Biochemist: The target is a flavin reductase-like domain-containing protein from Pseudomonadota: MNHSIDPRAMRIAFGRFATGVAVVTTLAPDRAPVGLTVNSFSSVSLDPPLVLWGLMQRSALLPVFLESPRFAVNVLAAEQQALSDRFASRADDRFAGVGWEPGGDGMPLLHDALARFECAVEHVFEAGDHLMFLGRVERFEHRDGDPLLFFSSRYAALRPAALAA

The starting binder is a nanobody: EVQLQESGGGLVQAGGSLRLSCAASGRTKFIISMGWFRQAPGKEREFVAEIKWASGRTYYADSVKGRFTISRDNAKNTVYLQMNSLKPEDTAVYYCAALNVSRGRKTYWGQGTQVTVSS

A model of the two together, with the target as the first chain:
Amino acid sequence: MNHSIDPRAMRIAFGRFATGVAVVTTLAPDRAPVGLTVNSFSSVSLDPPLVLWGLMQRSALLPVFLESPRFAVNVLAAEQQALSDRFASRADDRFAGVGWEPGGDGMPLLHDALARFECAVEHVFEAGDHLMFLGRVERFEHRDGDPLLFFSSRYAALRPAALAA
Amino acid sequence: EVQLQESGGGLVQAGGSLRLSCAASGRTKFIISMGWFRQAPGKEREFVAEIKWASGRTYYADSVKGRFTISRDNAKNTVYLQMNSLKPEDTAVYYCAALNVSRGRKTYWGQGTQVTVSS
Repeated sequence: MNHSIDPRAMRIAFGRFATGVAVVTTLAPDRAPVGLTVNSFSSVSLDPPLVLWGLMQRSALLPVFLESPRFAVNVLAAEQQALSDRFASRADDRFAGVGWEPGGDGMPLLHDALARFECAVEHVFEAGDHLMFLGRVERFEHRDGDPLLFFSSRYAALRPAALAA
Repeated sequence: EVQLQESGGGLVQAGGSLRLSCAASGRTKFIISMGWFRQAPGKEREFVAEIKWASGRTYYADSVKGRFTISRDNAKNTVYLQMNSLKPEDTAVYYCAALNVSRGRKTYWGQGTQVTVSS
């Protein structure tokens, strides 16, 4: 009975919901920076300030994120597609050549991100093939600029405002 | 909830060895580390050793480095403490601890097992 839903069709349907793109970062137990690209970031609450993102349970990074008490969300700007590709890749050292700076407790913060949220892990829970991470925002910053978008399994950009005809 | 059951305590002569075990049961999926603390009579509970569950990275109190070894068997949800070169000052109740993150970061404790090192 569970086989009645076509996973490919479902993935296509999910892709009709346009999202931003973020890189979630943390520190491994040896203090090495770790990060991955997600499009599952959501704001949840202003009071208390909460955010949410999901990680596949089969991710090689699951133990690192589970063991760390904190993470940062780096919302990517339109010009940062290369960072998105980098943190979605299988590269051995995703941070080689990447501009970043330490935030609180050394948390990796990517340079030039549209917004950066430094979070303490509030809760972790199962949601099917993912674990969801609920974070309480401890510090944040943002800048003006256009977002990197993801739609129908492709990167996208905001359309420039059209001139009236 | 997580339940922790220690075993392996007992009486041993100075210079001897003992191996403690702690099996976790219940909601164990989100355990991220397990470890051992000890409490001698009239003293505060003190850290002994910790192992990170996924990575296997270990941490030790200075007083036990080189003598004690913590290890785990992820399939059995069990942590072990191999205690070698035991001294009378190692006499204490040893408590297993597990850090779980499923509903906030919460530490669960066992009931403790007595270790007595005779001179």

Where does it sit?

Structural biologist: Across a target helix carrying Leu66 and Glu67 and a strand including His123 to Glu126. The nanobody's CDR2 meets the helix and the target's loop residue Pro29, CDR3 meets the strand, and CDR1 touches both helix and strand. Numbering is sequential along each chain, not an antibody scheme. The structures are predicted, and the binding verdicts are computed from them, not measured.

Biochemist: Take the best design so far as the baseline each time. What does V101L+R103W do?

Structural biologist: It is predicted to bind worse. In CDR3, Val101 rests against target Val124, while Arg103 grazes target His123. The mutant has no reliable pose. Larger side chains may crowd the strand, but neither mutation can be singled out.

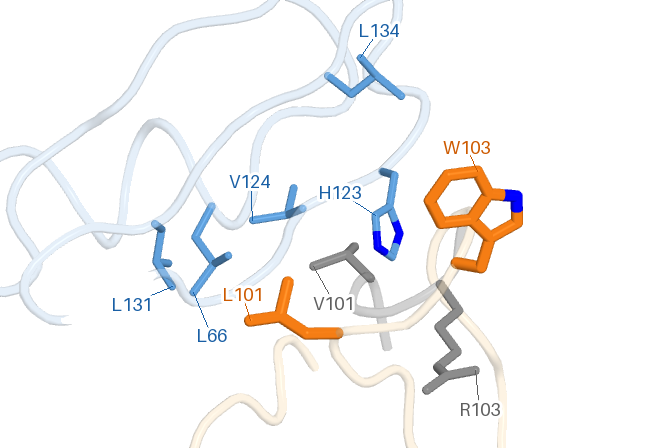
V101L+R103W near target His123 and Val124, with old side chains gray, new ones orange and target residues blue. In every panel, a dashed line is a polar contact in that particular model; some don't hold up in repeat predictions, and the text doesn't count them.

Biochemist: And V101T+S102N?

Structural biologist: It also scores below the baseline, with no dependable placement. Threonine keeps valine's shape but would bring a hydroxyl to nonpolar target Val124, a possible cost. Binder Ser102 only brushes that residue, though its replacement could matter too.

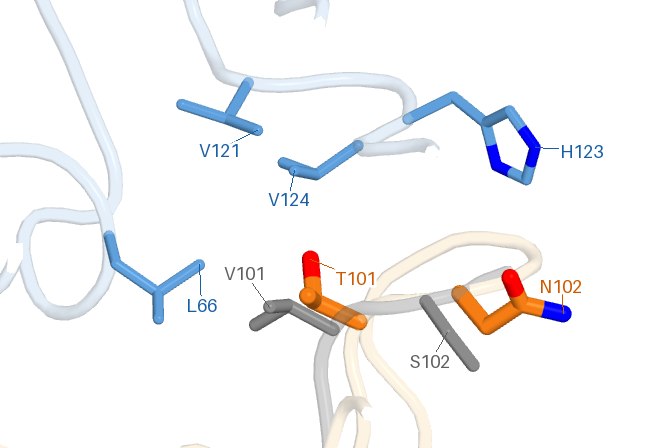
V101T+S102N beside target Val121, His123 and Val124.

Biochemist: What about L99R+R105L?

Structural biologist: That comes out far ahead in the prediction and becomes the baseline. Binder position 99 has no stable target contact before or after. Binder Arg105 lies against target Pro69, whereas Leu105 makes a backbone-to-backbone hydrogen bond with target Val124, as paired strands do.

The pose shifts too. Binder Phe30 leaves target Val124 and gains Gln57, Leu62 and Leu66, while binder Lys29 loses its packing and salt bridge with target Glu126. Backbone pairing and a better-buried ring plausibly outweigh those losses, but the credit belongs to the mutations jointly.

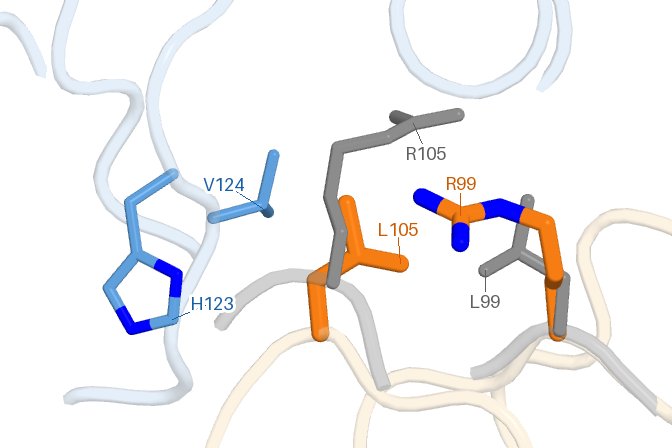
L99R+R105L with target His123 and Val124, the old binder laid onto the new pose.

Biochemist: How does K29S+A54I fare?

Structural biologist: It is predicted to be strongly deleterious. In the baseline, binder Lys29 hydrogen-bonds to target Gln57, and the backbone of binder Ala54 to target Glu67. Serine may be too short and isoleucine too bulky beside the helix, but there is no trustworthy mutant pose to check.

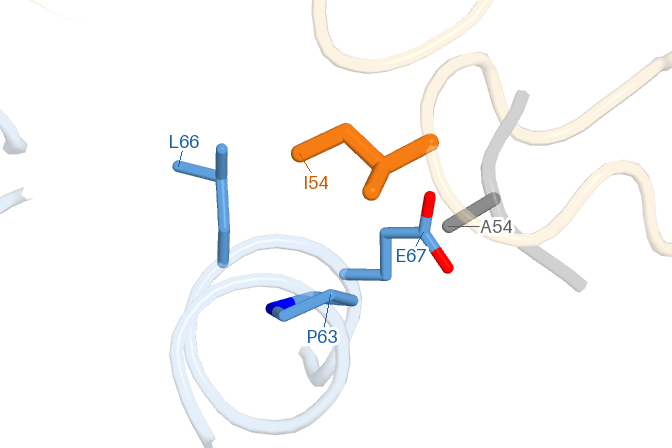
A54I beside target Pro63, Leu66 and Glu67.

Biochemist: What happens with I32F?

Structural biologist: It scores far below the baseline. Ile32 in CDR1 makes a hydrophobic contact with target Leu66, and with phenylalanine the binder's placement becomes uncertain. Both are nonpolar, so the ring's size or shape is the likely problem.

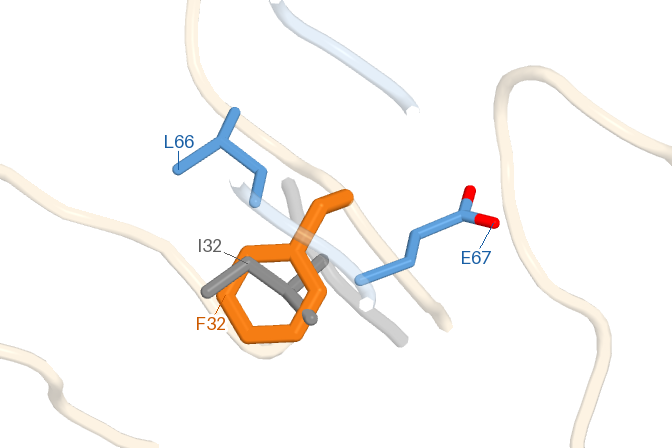
I32F beside target Leu66 and Glu67.

Biochemist: And S55G, in CDR2?

Structural biologist: Predicted binding is much worse. Binder Ser55 touches target Pro29 and hydrogen-bonds to target Glu67 through both backbone and side chain. Glycine removes a hydroxyl well suited to a carboxylate and adds flexibility, which may explain why no convincing pose emerges.

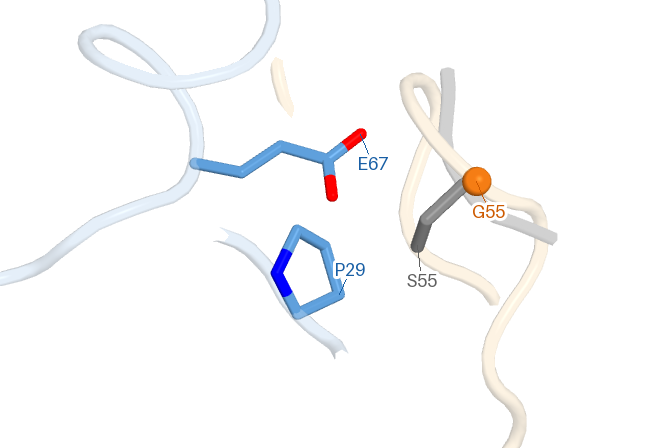
S55G with target Pro29 and Glu67, the variant laid onto the earlier design's pose.

Biochemist: What does N100L do?

Structural biologist: It is predicted to be beneficial and joins the baseline. Neither residue at this CDR3 position holds a steady contact with the target. Elsewhere, binder Lys52 now packs against target Glu67, and binder Arg103 pairs backbones with target Glu126. Leucine may help indirectly by shaping the loop.

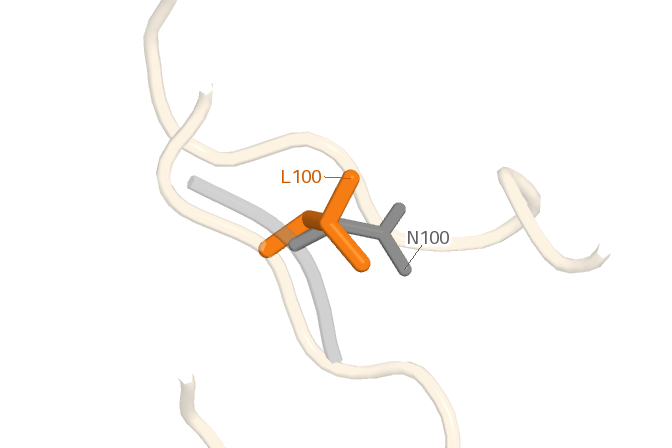
N100L, with no target residue close enough to be drawn.

Biochemist: How about F30A?

Structural biologist: It comes out behind in the prediction. Binder Phe30 nestles among target Gln57, Leu62, Leu66, Glu126 and Leu131, spanning helix and strand. Alanine scarcely reaches Leu66. Binder Lys29 regains its packing and salt bridge with target Glu126, apparently too little to replace the ring.

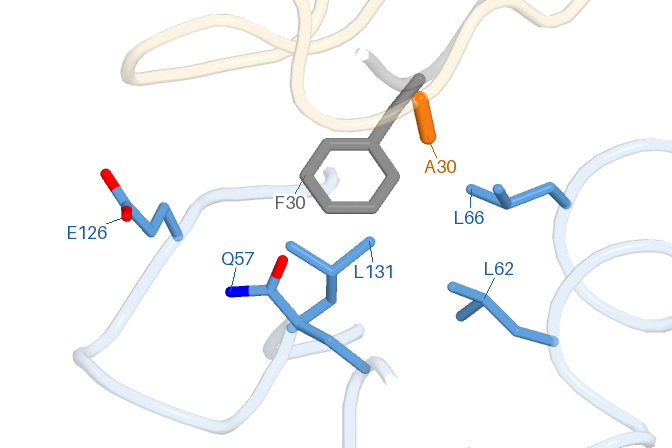
F30A among target Gln57, Leu62, Leu66, Glu126 and Leu131.

Biochemist: And F30L?

Structural biologist: This design scores below the baseline as well. Of the ring's target partners, leucine keeps only Leu131. Hydrophobicity alone seems insufficient, and the broad aromatic ring probably fills this patch better.

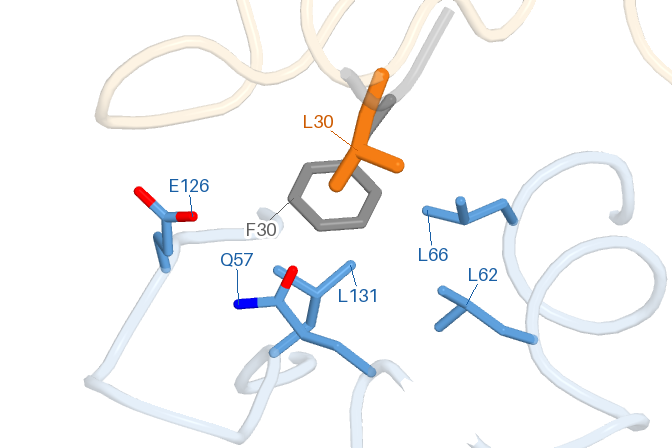
F30L among target Gln57, Leu62, Leu66, Glu126 and Leu131.

Biochemist: What about F30S+V101I?

Structural biologist: It is predicted to bind far worse, and cannot be placed reliably. Small, polar serine is probably a poor substitute for the ring among the target's leucines. Isoleucine also adds bulk where binder Val101 meets target Val124, so both mutations could contribute.

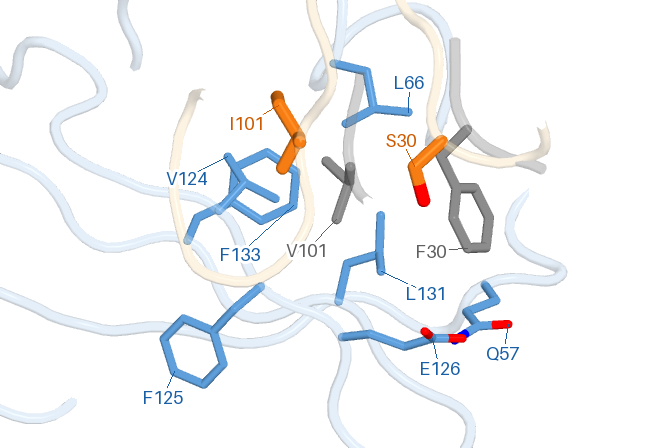
F30S+V101I with target Leu66, Val124 and Leu131, the variant laid onto the earlier design's pose.

Biochemist: How does I32Y+L105R compare?

Structural biologist: It falls far behind in the prediction. Binder Ile32 contacts target Leu66, while binder Leu105 packs and pairs backbones with target Val124. No credible pose remains. Tyrosine may misfit as phenylalanine seems to, and restoring arginine may unsettle the strand pairing, but their effects aren't separated.

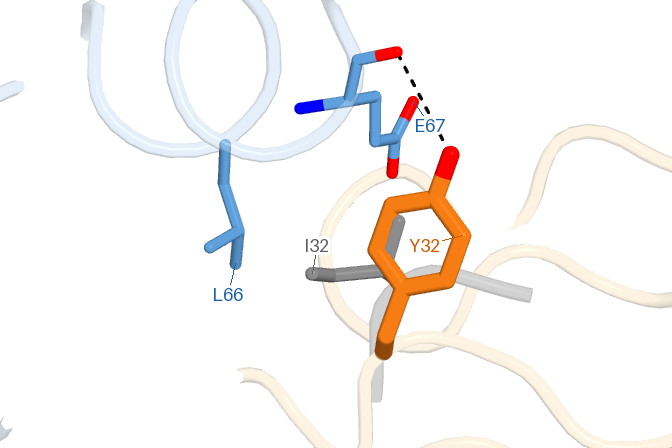
I32Y beside target Leu66 and Glu67.

Biochemist: And R57F+L105M?

Structural biologist: It scores above the baseline, so both mutations carry forward. Binder Arg57 hydrogen-bonds to the backbone of target Pro29; phenylalanine instead lies against Pro29 and Asp30, and aromatic rings generally suit proline. Binder Met105 keeps the packing and backbone bond with target Val124, and its longer, flexible side chain also reaches His123. Binder Lys52 gains a hydrogen bond to the backbone of target Glu67. Broader packing is a plausible reason, though either mutation might supply the gain.

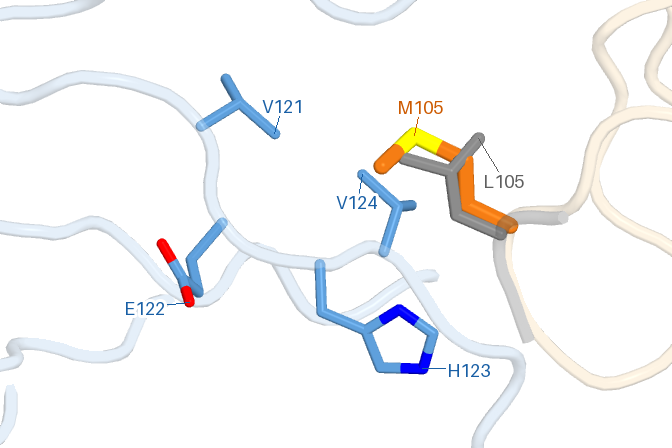
L105M beside target Val121, Glu122, His123 and Val124.

Biochemist: What does S55G+G104N do?

Structural biologist: The pair is predicted to be highly deleterious, leaving the pose unresolved. Binder Ser55 again loses the hydroxyl that bonds to target Glu67. Binder Gly104 skims target His123, Val124 and Phe125, where asparagine might not fit, but S55G could suffice to explain the drop.

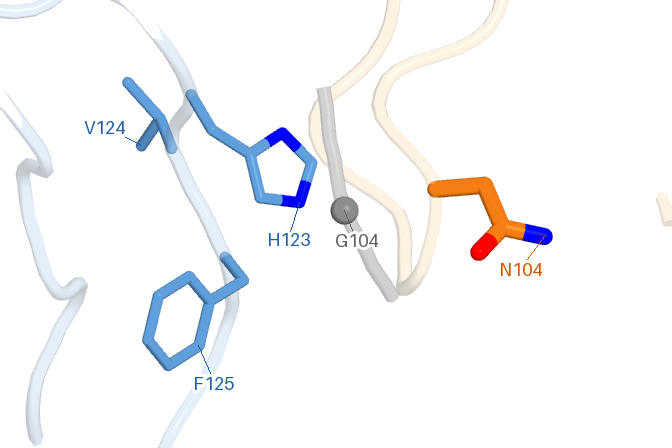
G104N beside target His123, Val124 and Phe125.

Biochemist: What about I32F on this baseline?

Structural biologist: Again it is predicted to bind much worse. Binder Ile32 still sits against target Leu66, and the mutant again lacks a reliable pose. The intervening mutations apparently make no room for a ring.

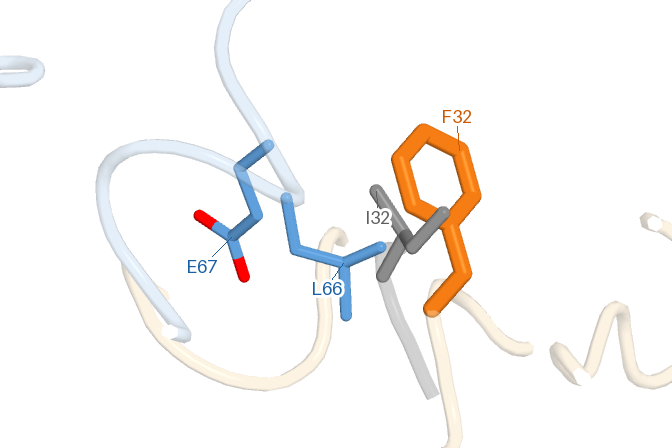
I32F next to target Leu66 and Glu67.

Biochemist: And Y59S+G104S?

Structural biologist: It scores far below the baseline. Binder position 59 loses its faint contact with target Pro29, and binder Ser104 brushes only target His123. The larger losses lie along the target strand: binder Val101 leaves Phe125, binder Met105 leaves His123, and binder Arg103 loses its backbone bond to Glu126, although binder Lys29 regains its salt bridge there. A side chain at 104 may distort CDR3, but that mutation isn't isolated.

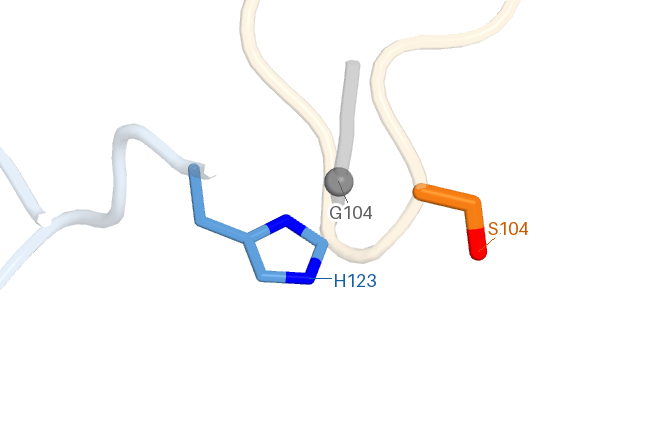
G104S with target His123, the old binder laid onto the new pose.

Biochemist: Which design is best overall?

Structural biologist: The one carrying R57F+L99R+N100L+R105M, which has a confidently modelled interface and is predicted to bind far better than the start: EVQLQESGGGLVQAGGSLRLSCAASGRTKFIISMGWFRQAPGKEREFVAEIKWASGFTYYADSVKGRFTISRDNAKNTVYLQMNSLKPEDTAVYYCAARLVSRGMKTYWGQGTQVTVSS

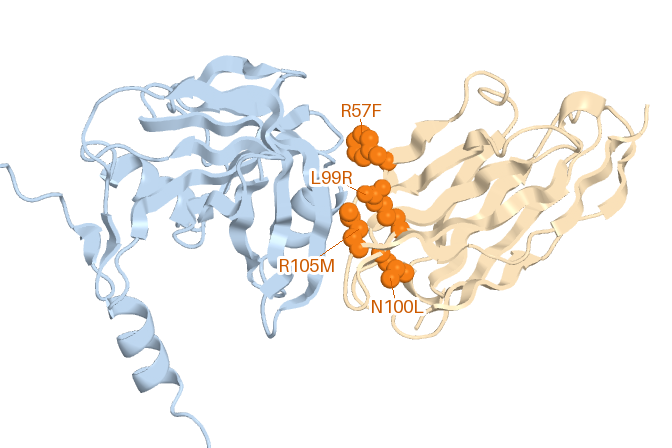
The whole final complex, target pale blue and binder pale orange, with side chains that differ from the start as orange spheres.

Biochemist: So what does this target want from a binder?

Structural biologist: In CDR1, the predictions favor aromatic Phe30 among target Leu62, Leu66 and Leu131, with aliphatic Ile32 against Leu66. Alongside, binder Arg27 forms a salt bridge with target Glu126, and binder Lys29 a hydrogen bond with target Gln57.

In CDR2, they favor small Ala54 and hydroxyl-bearing Ser55 bonding to target Glu67, supported by binder Lys52, with binder Phe57 over target Pro29.

In CDR3, they favor backbone pairing from Arg103 and Met105 to target Glu126 and Val124, respectively. Binder Val101 and Met105 supply nonpolar packing, and Leu100 appears to help without steady contact.

They disfavor rings at binder position 32, smaller residues at 30 and glycine at 55. Replacing binder Val101 or Gly104 also looks risky, though that evidence comes only from paired mutations. And they argue against trading packing or backbone pairing for a salt bridge.